Side-chain swaps at a nanobody interface with ribokinase

A tyrosine on a strand of the target, ribokinase, marked the site, with nonpolar side chains and glycine-containing loops nearby. A 122-residue nanobody was varied against this surface. All structures and changes in binding were computed from predicted interfaces, and none was measured.

Target sequence: MWVYHSSIGPLYIVPTGDGLFGFLYNGIIWEACPTPQIEADNVYCRATGCPDASNLEELPHDLSEWTYISK

Starting nanobody: QWQLVESGGGLVQAGGSLRLSCTASGFTYDLISMGWYRQTAGNEREWVAFISSDGDIDYADSVKGRFTISRDNAKNTVYLQMNSLKPEDTAVYYCATDLFDLDSGLPFGFYWGQGTPVTVSS

Here is the predicted structure of the unmutated complex.
Amino acid sequence: MWVYHSSIGPLYIVPTGDGLFGFLYNGIIWEACPTPQIEADNVYCRATGCPDASNLEELPHDLSEWTYISK
Amino acid sequence: QWQLVESGGGLVQAGGSLRLSCTASGFTYDLISMGWYRQTAGNEREWVAFISSDGDIDYADSVKGRFTISRDNAKNTVYLQMNSLKPEDTAVYYCATDLFDLDSGLPFGFYWGQGTPVTVSS
């Protein structure tokens, strides 16, 4: 999974078990995309439906700015 | 009941060191990650350091080379060794953790401790 350490806590991109990748914040999967790169792009564009993440001034530009962690 | 308990904060002169501890107790779930954030009055919390359950470690640029995070899984305790402290490190330091859902394998909740104040005098 991927994490970004924000002022409101960690933002995650996680595999959802059906070949998709979801944006997870505060225990909620807000959407899922075919690739983690597309999900990272949607986070940057404030297009996930998560109001808390959409209000952040700073978000990672693409998946390369996220940290990959094993889990 | 579960809780996060921080300790080790206090007053220290610039160039000094402190070691913060955070113990998680009463959990019926595995911890996914543990970390430290800090906050000054009137500002948003700033991420400081992170350690995953697998031992992956990351630091904010402002503390790299000065701070060291570690964890003792047997005690559910995370440590932050803060060396070469500067006045700009003055903040309330919060321990934080994600809880892991064993069925889904995903983080299901993120929790903060109550904070421990650190003051670095010049």

Numbering ran sequentially along each chain, without an antibody scheme. Initially, the binder's CDR3 loop covered target G9, P10, Y12, V14 and L24, its CDR2 met target H5, T67, I69 and S70, and its framework touched target H5, S7 and G9. Each round applied swaps to the best nanobody so far, called the parent. Residues belong to the binder unless assigned to the target.

Round 1. P107→I + F108→T, both in CDR3, outperformed the starting design in silico. P107 had rested on target Y12 and L24, whereas I107 met target G27, with which T108 formed a backbone-to-backbone hydrogen bond. F100 and L102 took over from L106 on target L24 and V14. The new bond may have helped anchor the loop, and both swaps were kept.

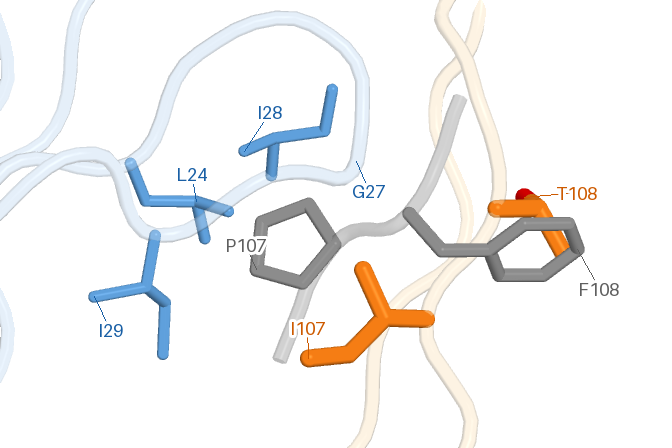
P107→I + F108→T near target L24, G27 and I29, with the old binder overlaid on the new pose, old side chains gray, new ones orange and target residues blue. These views use one predicted model apiece and draw its polar contacts as dashes; a bond that most other predictions lack is treated as absent in the text.

Round 2. F50→S + F100→W + T108→L was predicted to be very harmful. In CDR2, the small serine gave up most of the ring's packing against target H5 and I69. Position 100 exchanged target M1, Y12 and L24 for K71, and backbone hydrogen bonds to target G27 and S70 disappeared. Any of these losses could have contributed.

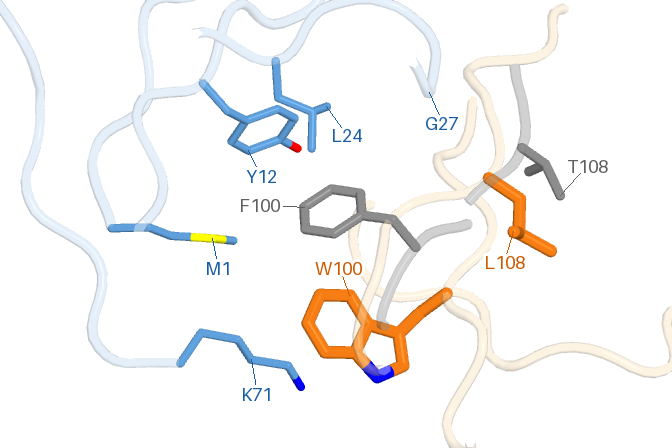
F100→W + T108→L beside target M1, Y12, L24, G27 and K71.

Round 3. D54→S + D56→G + F100→I underperformed the parent by a wide margin in silico. S54 hydrogen-bonded to the backbone of target S70 and K71, but G56 lost the aspartate's hold on target I69 and S70. I100 made no lasting contact where the ring had covered target M1, Y12 and L24, suggesting insufficient reach.

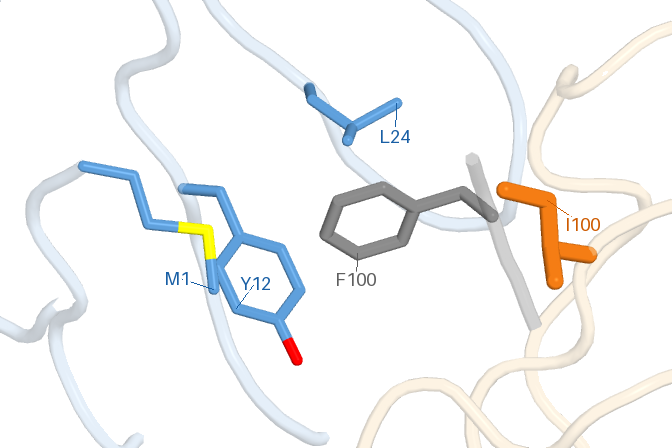
F100→I beside target M1, Y12 and L24.

Round 4. The CDR2 pair F50→N + D58→H was predicted to be harmful. The nanobody adopted another pose, with position 50 against target I28 instead of H5 and I69. Position 58 lost its marginal contact with target H5 and T67. As in round 2, removing the aromatic ring may have unsettled CDR2.

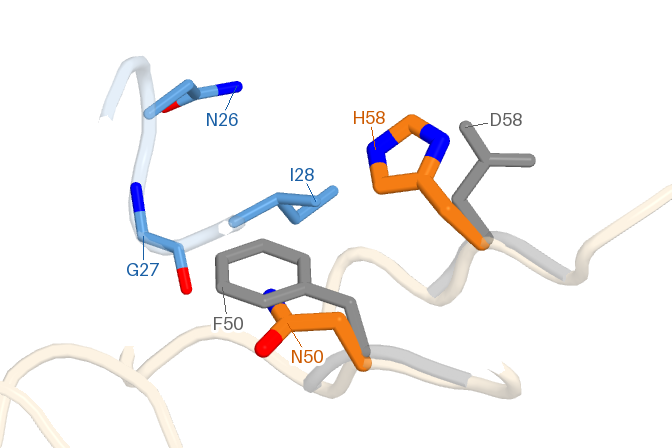
F50→N + D58→H near target N26, G27 and I28, with the old binder overlaid on the new pose.

Round 5. I32→F, in CDR1, was predicted to be helpful and joined the parent. Neither side chain touched the target consistently, so the contacts did not explain the gain.

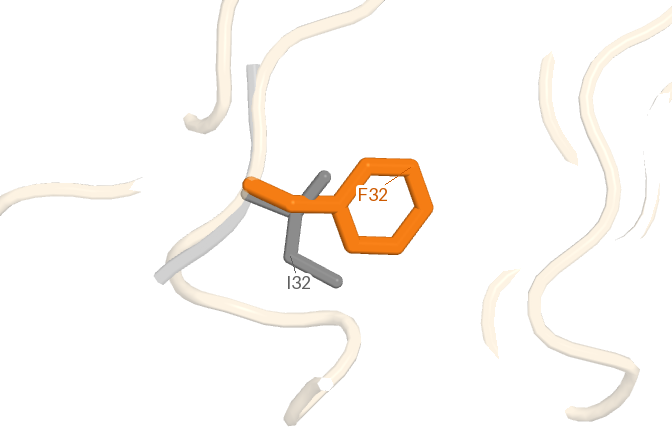
I32→F, with no target residue near enough to draw.

Round 6. S52→R + D56→G + D98→N + T108→V greatly underperformed in silico. No reliable pose emerged, leaving the new contacts unknown. In the parent, S52 had made no steady contact, but D56, D98 and T108 had hydrogen-bonded to target S70, Y12 and G27, respectively. Several polar anchors may have been disturbed at once.

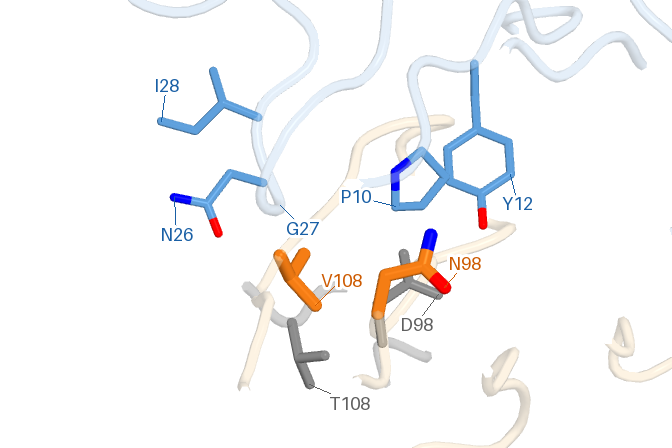
D98→N + T108→V near target P10, Y12 and G27, with the variant overlaid on the earlier pose.

Round 7. S33→K + D54→G + G109→N + F110→D was predicted to be strongly harmful, and the variant could not be placed with confidence. The first three positions had only grazed the target, whereas F110 had lain against target G9, P10 and N26. Replacing that ring with a carboxylate, which is costly to bury, was a plausible but unisolated cause.

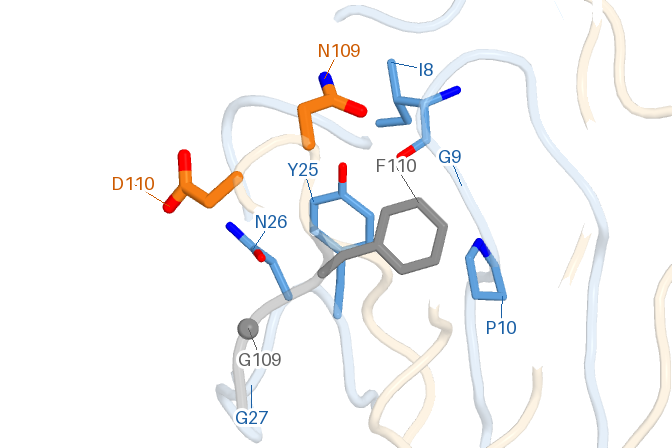
G109→N + F110→D near target G9, P10 and N26, with the variant overlaid on the earlier pose.

Round 8. With S33→I + L106→F, the nanobody underperformed severely in silico. I33 packed against target Y12, which serine had only brushed, and position 106 gained target I29. F32 reached target M1 and I69, while F110 lost its packing on target N26. These changes, mostly gains, did not account for the decline.

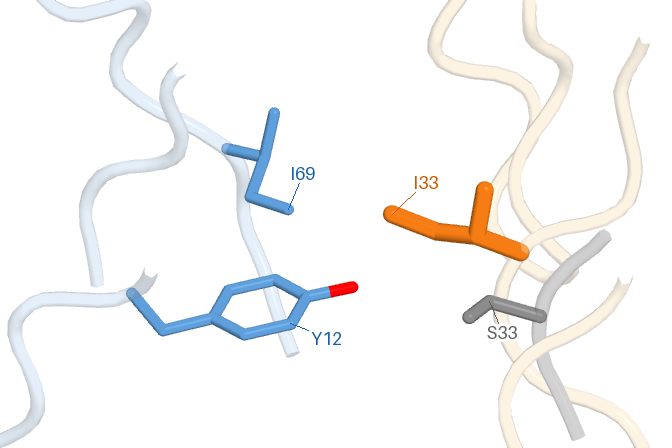
S33→I beside target Y12 and I69.

Round 9. D54→E + I107→P was predicted to be highly harmful. The longer glutamate formed a salt bridge with target K71, and position 107 moved from target G27 to M1, Y12 and L24. However, F100 lost target Y12 and L24, and L106 replaced L102 on target V14. The CDR3 rearrangement may have outweighed the new charge pair.

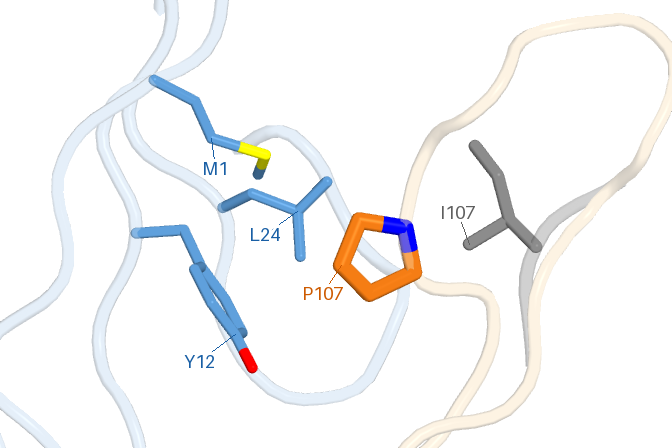
I107→P near target M1, Y12 and L24, with the old binder overlaid on the new pose.

Round 10. F50→Y + D54→I + F100→L + G109→E underperformed in silico. I54 and E109 gained packing on target S70 and N26, respectively. Y50, however, lost target I69, and L100 kept target M1 and Y12 but lost L24 and K71. Reduced coverage at the two former phenylalanines possibly cost more than the additions returned.

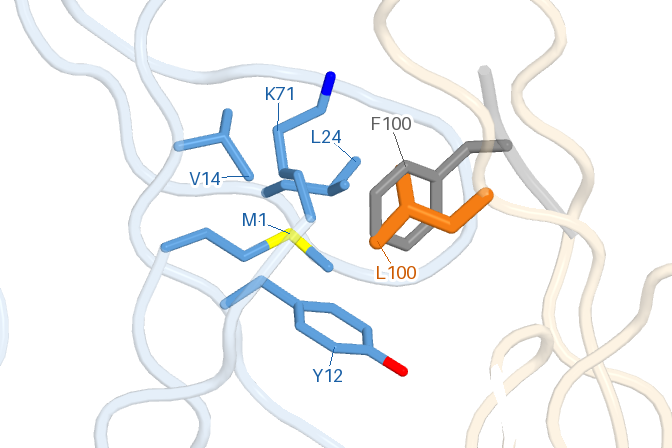
F100→L among target M1, Y12, V14, L24 and K71.

Round 11. Alone, F100→A was predicted to be harmful. Alanine's methyl group retained none of the ring's contacts with target M1, Y12, L24 and K71. This single swap supported the inference that the patch favored a large side chain.

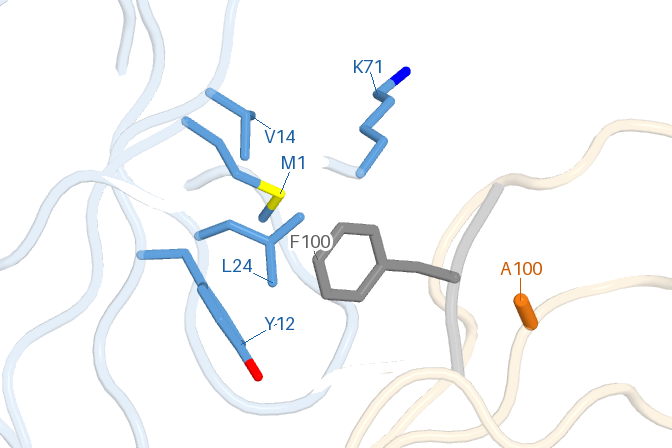
F100→A among target M1, Y12, V14, L24 and K71.

Round 12. D56→N + L102→K underperformed the parent in silico. Asparagine kept the contact with target I69 and the bond to the backbone of target S70, but lost a second bond to that serine. Charged K102 left the nonpolar target V14, and F100 came away from target M1, Y12 and L24, although I107 picked up the latter two. Either swap could have been responsible.

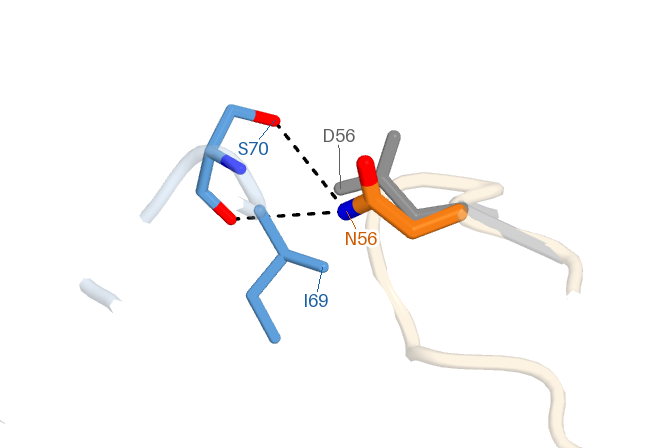
D56→N beside target I69 and S70.

Round 13. S33→I + F100→W + G109→E outperformed the parent in silico, and all three swaps were carried forward. I33 and E109 turned glancing contacts into packing on target Y12 and N26, respectively. W100 retained only target M1 and K71, but F32 now covered target M1, Y12 and I69. Greater CDR1 involvement may have offset the contacts that L102, I107 and F110 lost with target V14, G27 and N26. Each swap had earlier appeared in an underperforming combination, so context evidently mattered.

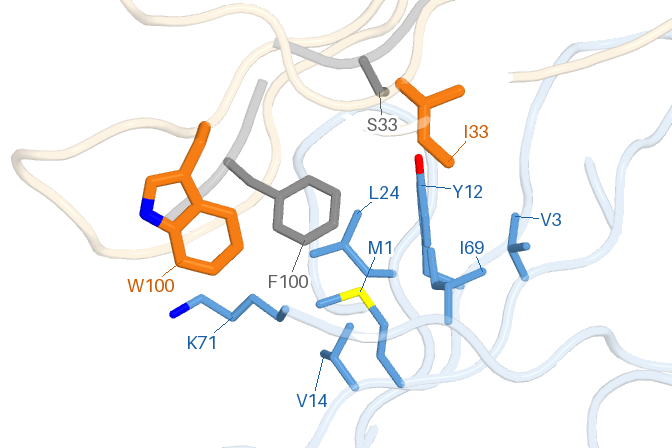
S33→I + F100→W among target M1, Y12, L24, I69 and K71.

Round 14. I57→T + I107→P was predicted to be very harmful. Position 57 had no steady contact before or after. In this parent, I107 lay against target M1, Y12 and L24, and proline ceded the last of these to L106. In CDR2, F50 and D56 both left target I69, and D56 lost its bond to the backbone of target S70.

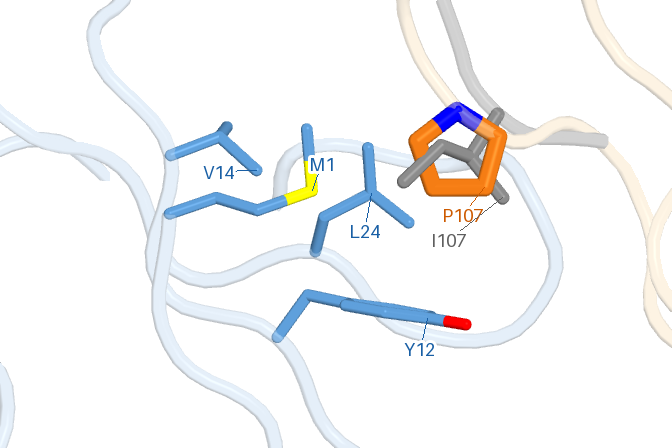
I107→P beside target M1, Y12, V14 and L24.

Round 15. By itself, I107→P greatly underperformed in silico. Proline again lost target L24, while L106 gained target V14 and L24. D54 formed a salt bridge with target K71, but D56 lost both bonds to target S70 and W112 left target I8. In this loop, proline's constrained backbone may have shifted how the whole nanobody sat.

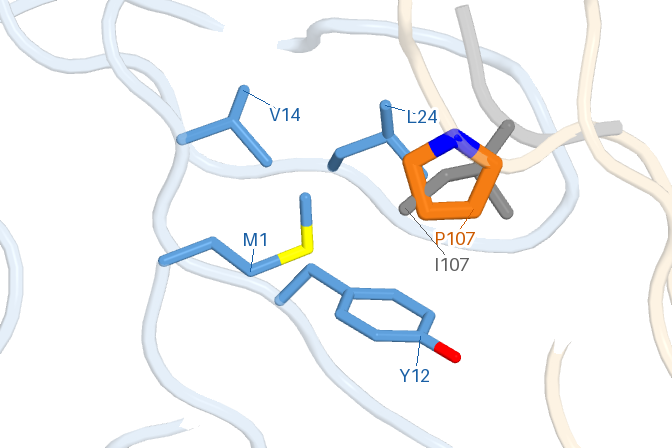
I107→P with target M1, Y12, V14 and L24.

Round 16. D54→E + G55→D + L106→F + I107→P was predicted to be helpful and gave the new parent. E54 replaced a faint contact with packing on target S70 and K71 and a salt bridge to that lysine. D55 made no steady contact, and D56 lost one bond to target S70. Position 106 extended from target I29 onto V14 and L24, while P107 preserved contact with target M1, Y12 and L24. Given rounds 8, 9 and 15, phenylalanine and proline may have complemented each other, although the pair was never tested alone.

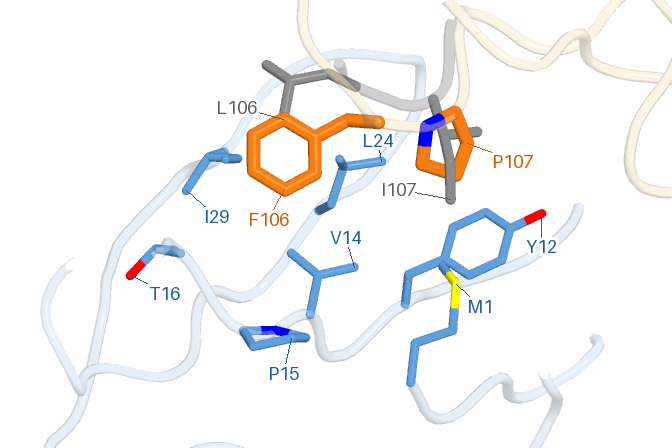
L106→F + I107→P among target M1, Y12, V14, L24 and I29.

The round 16 design was the best overall. It far outperformed the start in silico, and its interface was predicted with confidence.

Final nanobody: QWQLVESGGGLVQAGGSLRLSCTASGFTYDLFIMGWYRQTAGNEREWVAFISSEDDIDYADSVKGRFTISRDNAKNTVYLQMNSLKPEDTAVYYCATDLWDLDSGFPTEFYWGQGTPVTVSS

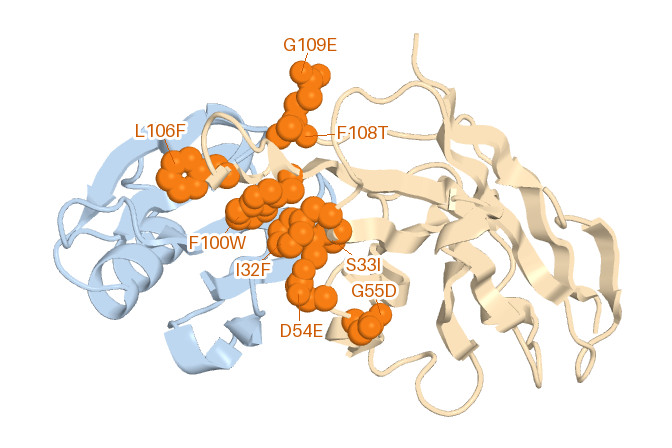
The whole final complex, with the target pale blue, the binder pale orange and side chains that differ from the start shown as orange spheres.

The predictions favored broad nonpolar coverage around target Y12. F32 and I33 lay against that tyrosine, an aromatic residue at 100 met target M1 and K71, and F106 with P107 extended the cover across target V14, L24 and I29. Further rings were retained throughout: W47 and F50 on target H5, and Y37, F110 and W112 on target G9, whose lack of a side chain permits close approach.

The favored polar contacts were hydrogen bonds from E44, D56 and D98 to target S7, S70 and Y12, respectively, backbone bonds from T108 and F110 to target G27 and N26, and the salt bridge from E54 to target K71. The predictions argued directly against alanine at 100 and against introducing P107 alone beside L106. Replacing F50, D56 or F110 was also disfavored, though only in combined swaps. Added contacts alone did not ensure better predicted binding, so neighboring side chains were best judged together.